# Mutating a nanobody against a bacterial DUF6922 protein

The target was a bacterial DUF6922 domain-containing protein, possibly a single domain of it: MQSNLPKNLNKYFWDTNISNLSLEKNSTYIIERLLELGDLNELEWLNKNYSKEQISKILQSSRRISPKTGNFFSIYYGIPKESLVCMKKHSI

The starting binder was this nanobody (both chains are numbered sequentially): EVQLQASGGGLVQAGGSLRLSCAASRSLSSLVLFGWYRQAPGKQRELVASILDDGSINYPDSVKGRFAISRDNAENTVYLQMNSLKPEDTAVYYCNTLDYSRNVFWGQGTQVTVSS

Structure prediction before any mutation:
């Protein structure tokens, strides 16, 4: 596993210096950004570098992922969309 | 846009079998994932099987060993073989798919009723 992100991902991380990101320490930020903005190549990279369990935890807890992204990846990873914070509707 | 047509539902005795079909309006190789879900009255829609474009398959414990998903690329059709059916399997069954542009498409449901 590389210690730094591939340079071709730089376009997704415009608000930071990509060379300062650690795959381990910045995993939430990287996963959220690539799920929301990446294409299939980025999804393949994510699945190679992070476990389904790590990605699923982020999907379930993140408030920064859009409902459209949540809906798609809940199906892709096989988790109930009702378990995702981004998909929850308020009651009364 | 992808159109999905689910069929094969019906009434069956407990212990019986059914095979559901989901015909797609587009080549299966152009799609990311196919899934079968079910929804009983008053319950949330739940996954019963999925198959990804790389061939990996997922089943929840409630149907593992009894249900099998498969696909036929030549017929643009995905199947759900349901064996050893129980009254608890009674539900409307839906197929879905994901495309490479992050769109989700659902078919209309087909009713499966398992009598004791």

Every structure and every effect on binding described here was computed, not measured.

Step 1. Once glutamate stood in place of the binder's Asn96, predicted affinity was much lower. Asn96, in CDR3, had only grazed the target's Ile75, and the variant could not be placed reliably on the target. A negative charge may have been costly beside that hydrophobic side chain. The starting sequence remained the template, the best design so far.

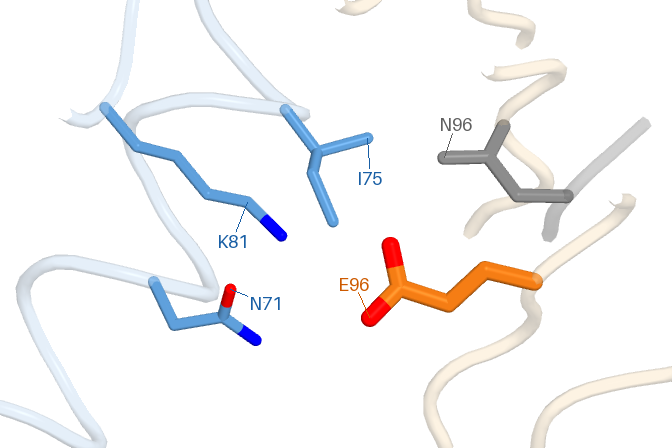
Glutamate (new side chain, orange) in place of Asn96 (old side chain, gray), with target residues Asn71, Ile75 and Lys81 in blue. Each close-up shows one of several predicted models, with close polar atoms joined by dashes; a bond that most other predictions lack is treated as absent in the text.

Step 2. Phenylalanine in place of Leu98 on the binder sent predicted binding far below the template's. This CDR3 leucine had rested against the target's Phe72, Ile75 and Tyr76, a hydrophobic patch on a helix. The variant had no dependable binding mode, perhaps because a rigid ring could not fit where leucine had. Leu98 stayed.

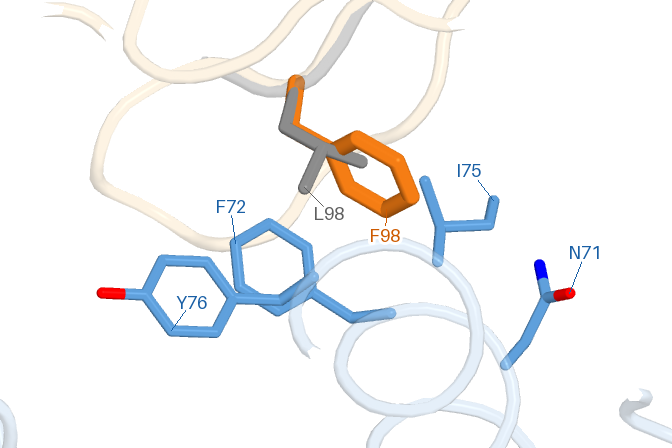
Phenylalanine in place of Leu98, overlaid on the template's pose, with target Asn71, Phe72, Ile75 and Tyr76.

Step 3. The change was leucine in place of Arg102, and the binder's modelled hold became much looser. This CDR3 arginine had hydrogen-bonded to the backbone of the target's Leu35, Glu36 and Gly38 while lying against Phe72 and Phe73. Leucine's side chain cannot donate hydrogen bonds, which probably explained why no convincing complex emerged. The mutation was dropped.

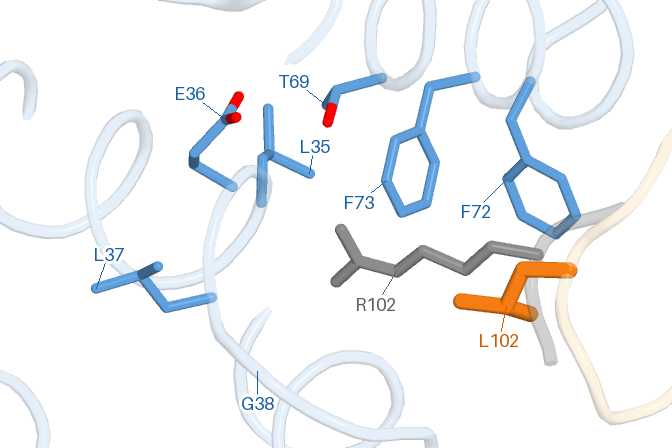
Leucine in place of Arg102, overlaid on the template's pose, with target Leu35, Glu36, Gly38, Phe72 and Phe73.

Step 4. The binder with isoleucine in place of Tyr100 was predicted to be comparable to the template. Isoleucine kept this CDR3 position's contact with the target's Leu40 and added Asp39. Elsewhere, the binder's Val32 reached target Phe72, its Ser101 formed a backbone hydrogen bond with target Lys68, and its Arg102 leaned on that same lysine. The ring seemed dispensable, but the extra contacts brought no clear gain, so Tyr100 was retained.

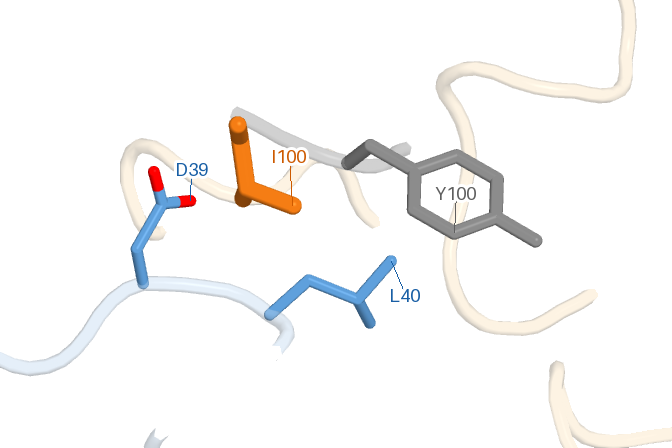
Isoleucine in place of Tyr100, with target Asp39 and Leu40.

Step 5. Introduced together into CDR3, valine in place of Leu98, methionine in place of Tyr100 and valine in place of Asn103 were a major setback for predicted binding. The old residues had met, respectively, the target's Phe72–Ile75–Tyr76 patch, Leu40 and, faintly, Lys68 and Phe72. The variant's position was uncertain. Shortening residue 98 could have left a gap, but no single mutation could be blamed, and none was kept.

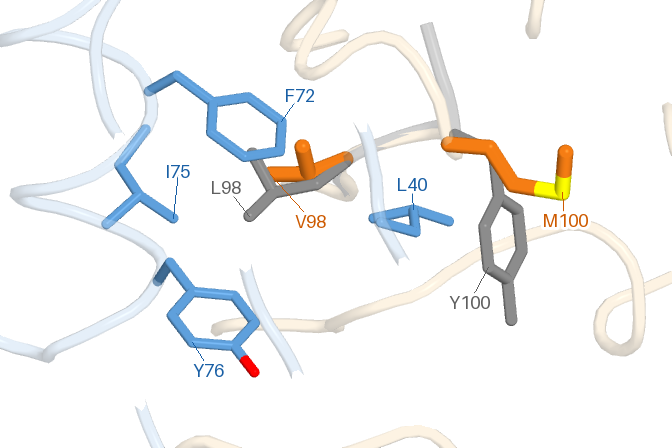
Valine in place of Leu98 and methionine in place of Tyr100, overlaid on the template's pose, with target Leu40, Phe72, Ile75 and Tyr76.

Step 6. With isoleucine in place of Leu98, expected affinity was lower. Leucine's fit against the target's Phe72, Ile75 and Tyr76 gave way to an arrangement too uncertain to read. Isoleucine has the same volume but branches closer to the backbone, so shape apparently mattered here as well as hydrophobicity. The template was unchanged.

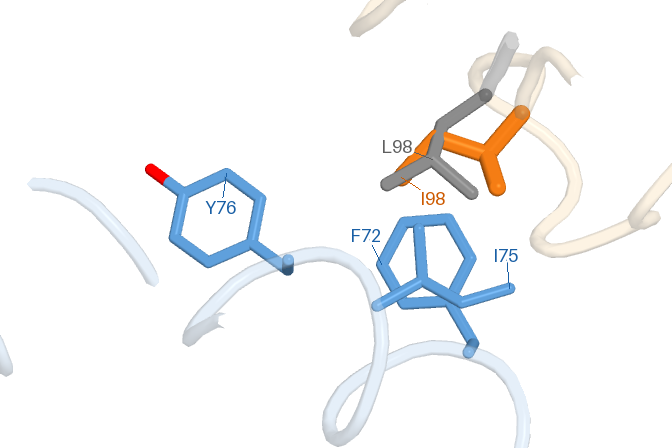
Isoleucine in place of Leu98, with target Phe72, Ile75 and Tyr76.

Step 7. Valine in place of Arg102 put computed binding far down against the template, with no trustworthy placement of the binder. Valine offered neither arginine's reach along the target's Phe72 and Phe73 nor donors for the backbone of Leu35, Glu36 and Gly38. Either shortfall could have contributed, and arginine stayed.

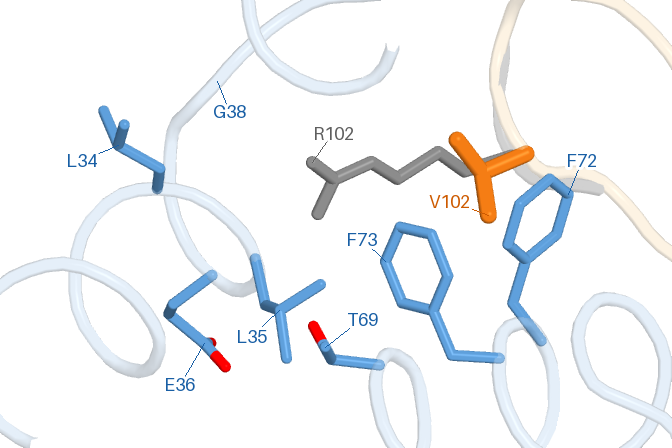
Valine in place of Arg102, overlaid on the template's pose, with target Leu35, Glu36, Gly38, Phe72 and Phe73.

Step 8. The mutation was tyrosine in place of Asp99, and the predicted grip was far looser. Asp99, in CDR3, had only brushed the target's Phe72, and the variant found no settled position. So faint a contact did not explain the loss, though the aspartate may have helped shape the loop. It was left in the template.

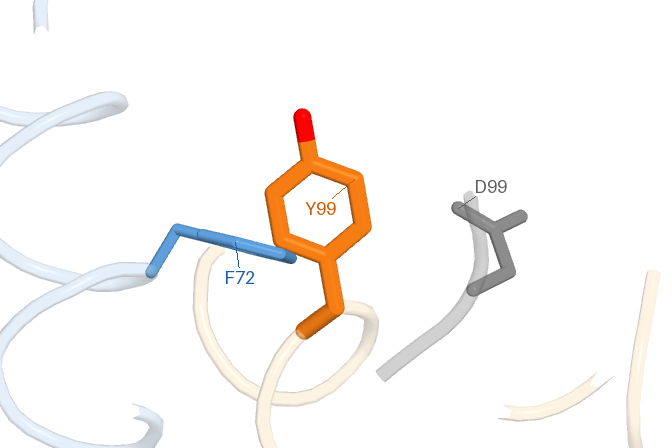
Tyrosine in place of Asp99, overlaid on the template's pose, with target Phe72.

Step 9. The binder with isoleucine in place of Val32 was a stronger predicted hit than the template. This CDR1 position sat against the target's Tyr76 both before and after. Isoleucine is valine with one more carbon, and it plausibly filled the space beside the aromatic ring more snugly. This variant became the template.

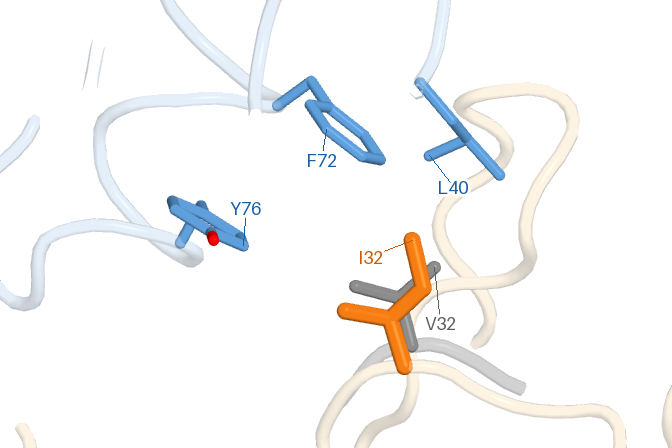
Isoleucine in place of Val32, with target Leu40, Phe72 and Tyr76.

Step 10. Lysine in place of Arg102 was a neutral change for modelled binding. In the current template, arginine hydrogen-bonded to the backbone of the target's Leu35 and Gly38. Lysine did likewise, added Glu36 and still lay along Phe72 and Phe73. A long carbon stem ending in a positively charged donor seemed to be what the site needed, and both residues supplied it. The template kept arginine.

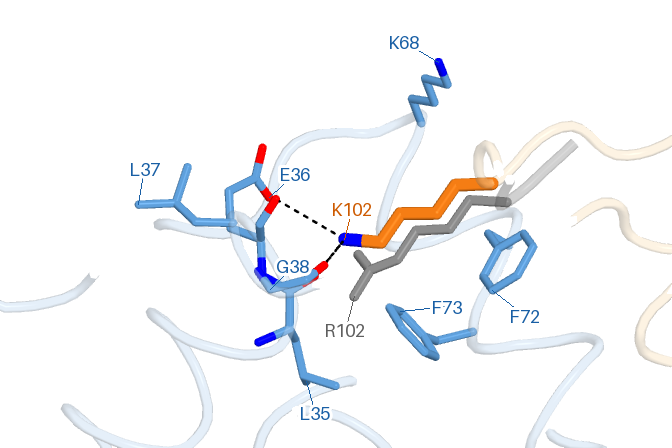
Lysine in place of Arg102, with target Leu35, Glu36, Gly38, Phe72 and Phe73.

Step 11. Once methionine was in place of Asn96, computed affinity was much lower. The asparagine's glancing contact with the target's Ile75 was replaced by no reliable complex. Since uncharged methionine fared badly, as glutamate had, charge alone was an unlikely explanation. Both are longer than asparagine and may have crowded the base of CDR3. Asn96 stayed.

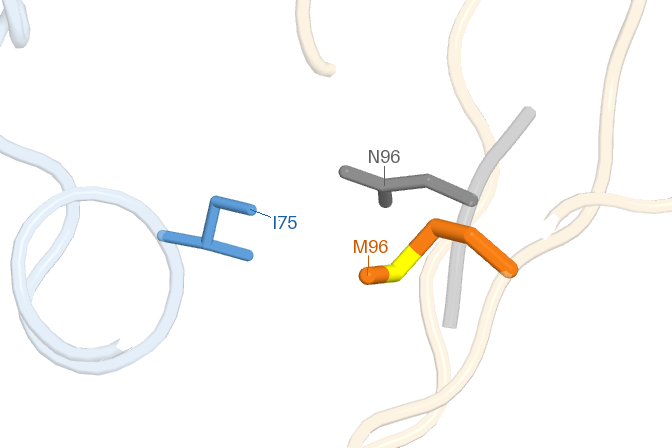
Methionine in place of Asn96, with target Ile75.

Step 12. Valine in place of Asp99, tyrosine in place of Arg102 and tyrosine in place of Val104 took predicted binding far below the template's. Asp99 had skimmed the target's Phe72, Arg102 had anchored to the backbone of Leu35 and Gly38, and Val104 had covered Phe72 and Ile75. The variant could not be positioned with confidence. Losing the anchor was a plausible cause, but the three CDR3 mutations were not separated, and all were discarded.

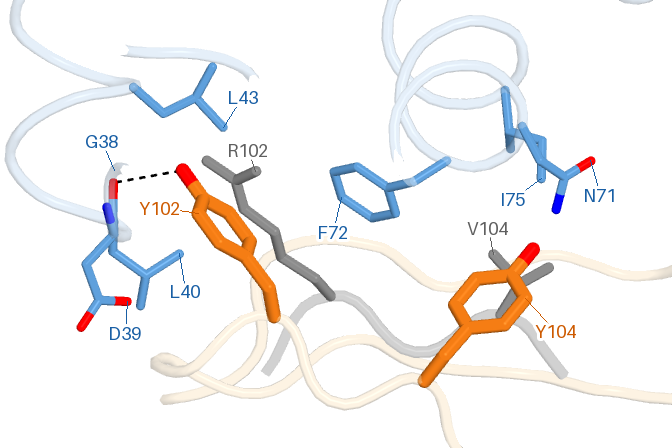
Tyrosines in place of Arg102 and Val104, with target Gly38, Leu40, Asn71, Phe72 and Ile75.

Step 13. The changes were leucine in place of Ile57, leucine in place of Asn58 and lysine in place of Arg102, and the modelled hold was tighter. In CDR2, position 57 had no consistent target contact before or after, while Leu58 lightly touched the target's Tyr77 as well as Lys52 and Gly78, which asparagine had grazed. Lys102 again bonded to the backbone of target Leu35, Glu36 and Gly38. Lysine alone had been neutral, so the gain presumably involved one or both CDR2 mutations, perhaps in concert with it. All three entered the template.

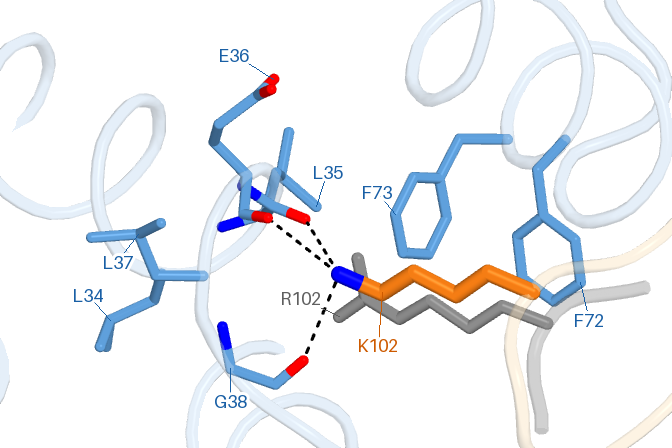
Lysine in place of Arg102, with target Leu35, Glu36, Gly38, Phe72 and Phe73.

Step 14. The binder with tyrosine in place of Lys102 was expected to be a far weaker hit than the template, and it had no well-defined site on the target. Tyrosine's hydroxyl can donate a hydrogen bond, but a stiff, neutral ring probably could not reproduce lysine's reach past the target's Phe72 and Phe73 to the backbone of Leu35, Glu36 and Gly38. Lysine was retained.

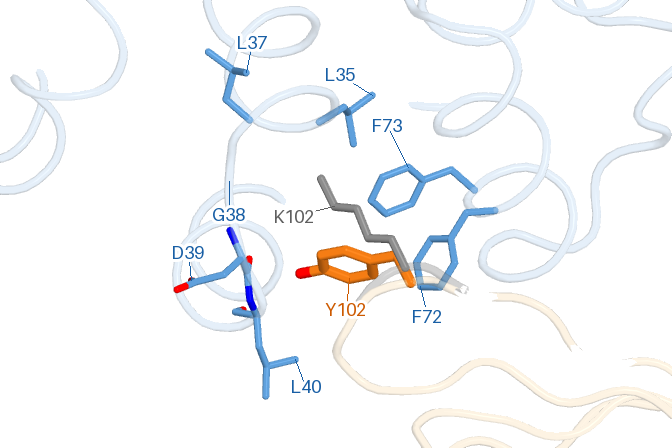
Tyrosine in place of Lys102, overlaid on the template's pose, with target Leu35, Gly38, Phe72 and Phe73.

Step 15. Introduced into this binder, arginine in place of Tyr100 was an improvement for predicted binding. Arginine rested on the target's Leu40 as tyrosine had, and the binder's Ile32 gained contact with target Phe72. A positive charge might have suited the nearby target Asp39, but no salt bridge appeared, so that remained a guess. Arg100 was carried forward.

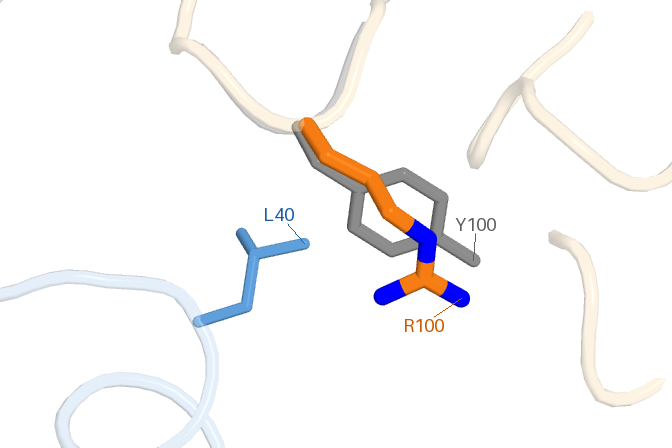
Arginine in place of Tyr100, with target Leu40.

Step 16. With phenylalanine in place of Leu33, modelled affinity was much lower. The ring met the target's Ile75 and Tyr76, just as this CDR1 leucine had, but the binder's framework residue Gln44 lost contact with target Glu82. The added bulk may have nudged the whole nanobody out of its seat. The template kept Leu33.

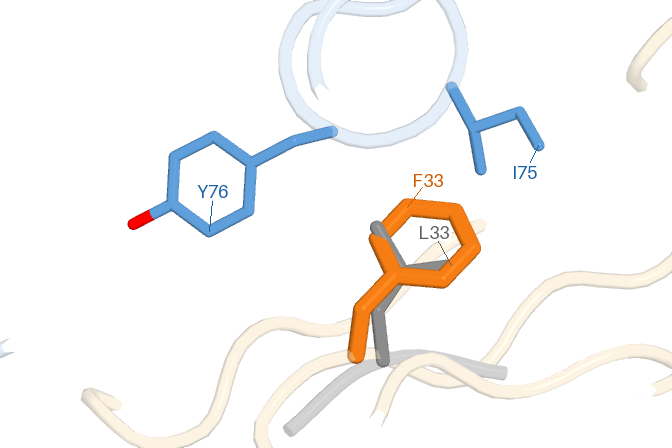
Phenylalanine in place of Leu33, with target Ile75 and Tyr76.

Step 17. Leucine in place of Lys102 left expected binding far down against the template, with no credible complex. As in step 3, leucine could offer a nonpolar surface to the target's Phe72 and Phe73 but no hydrogen bonds to Leu35, Glu36 or Gly38. The intervening gains evidently had not made that anchor optional, and Lys102 stayed.

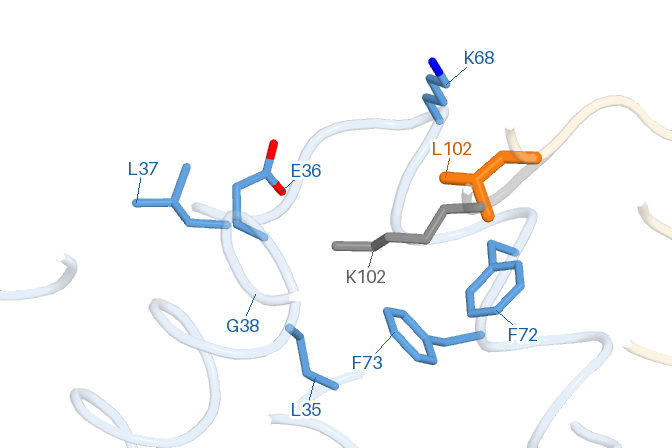
Leucine in place of Lys102, with target Leu35, Glu36, Gly38, Phe72 and Phe73.

Step 18. The mutation was phenylalanine in place of Leu98, now on the current template, and the predicted hold was much looser. The ring kept the target's Phe72 and Ile75 but lost Tyr76. The binder's Ile32 also left Tyr76, its Val104 left Phe72 and its Gln44 left Glu82, while its Leu33 and Lys102 picked up target Phe72 and Thr69, respectively. Such widespread shifts suggested that the ring had pried the interface out of register. It was not adopted.

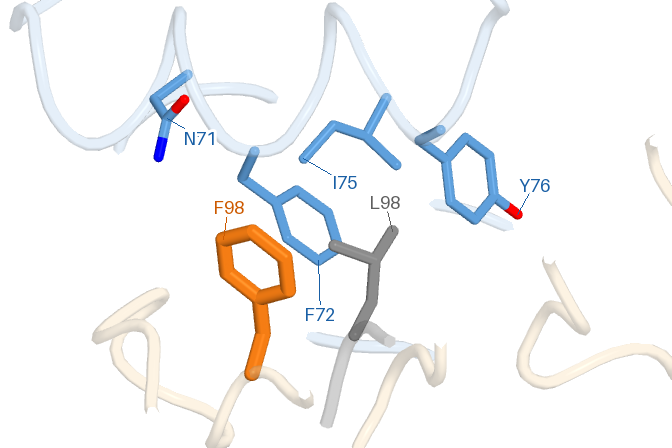
Phenylalanine in place of Leu98, with target Asn71, Phe72, Ile75 and Tyr76.

Step 19. The binder with glycine in place of Leu58, isoleucine in place of Leu98 and phenylalanine in place of Asp99 was a far weaker predicted hit, and its placement was unreliable. Leu58 had brushed the target's Lys52, Tyr77 and Gly78, Leu98 had sat on the hydrophobic patch, and Asp99 had grazed Phe72. Isoleucine at 98 and another aromatic at 99 had each hurt alone, but the blame here could not be apportioned. None was kept.

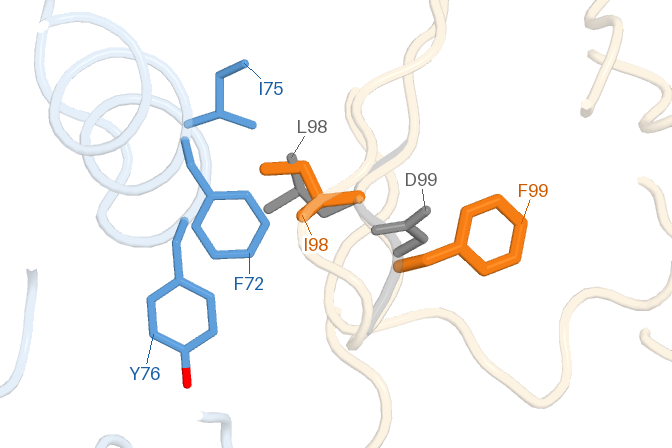
Isoleucine in place of Leu98 and phenylalanine in place of Asp99, overlaid on the template's pose, with target Phe72, Ile75 and Tyr76.

The best design was the template from step 15, carrying Ile32, Leu57, Leu58, Arg100 and Lys102. Its interface was modelled with confidence, and it was predicted to bind far better than the starting nanobody.

Its sequence was: EVQLQASGGGLVQAGGSLRLSCAASRSLSSLILFGWYRQAPGKQRELVASILDDGSLLYPDSVKGRFAISRDNAENTVYLQMNSLKPEDTAVYYCNTLDRSKNVFWGQGTQVTVSS

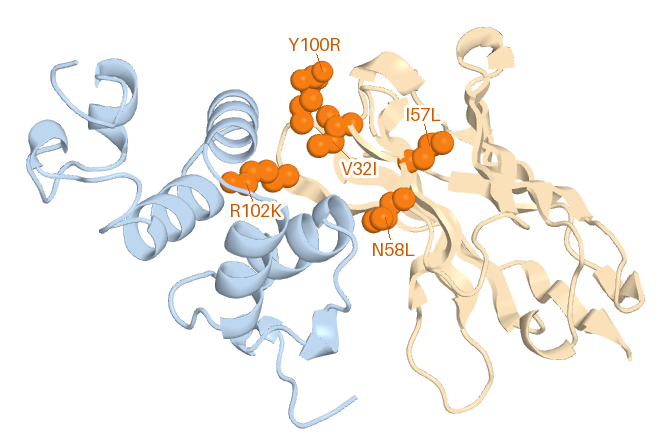
The whole final complex, with the target pale blue, the binder pale orange and the side chains that differ from the start as orange spheres.

The predictions favored, first, closely fitted aliphatic side chains over the target's Phe72, Ile75 and Tyr76. The binder's Leu98 spanned this patch, joined by Leu33 on Ile75 and Tyr76, Leu52 on Tyr76, and Val104 on Asn71, Phe72 and Ile75. At binder position 32, isoleucine was preferred to valine and ended up against target Leu40, Phe72 and Tyr76.

They also favored lysine or arginine at binder position 102, long enough to pass the target's Phe72 and Phe73 and donate hydrogen bonds to the backbone around Leu35, Glu36 and Gly38. Binder position 100, over target Leu40, was more forgiving, tolerating isoleucine and doing better with arginine than with tyrosine. At the edges, the binder's Gln44 met target Glu82, and its leucines at 57 and 58 were supported only together with Lys102.

The predictions argued against phenylalanine at binder positions 33 and 98, isoleucine at 98, and leucine, valine or tyrosine at 102. They also favored leaving the binder's Asn96 and Asp99 alone, since every variant that replaced either lost much predicted binding, however faintly those residues touched the target.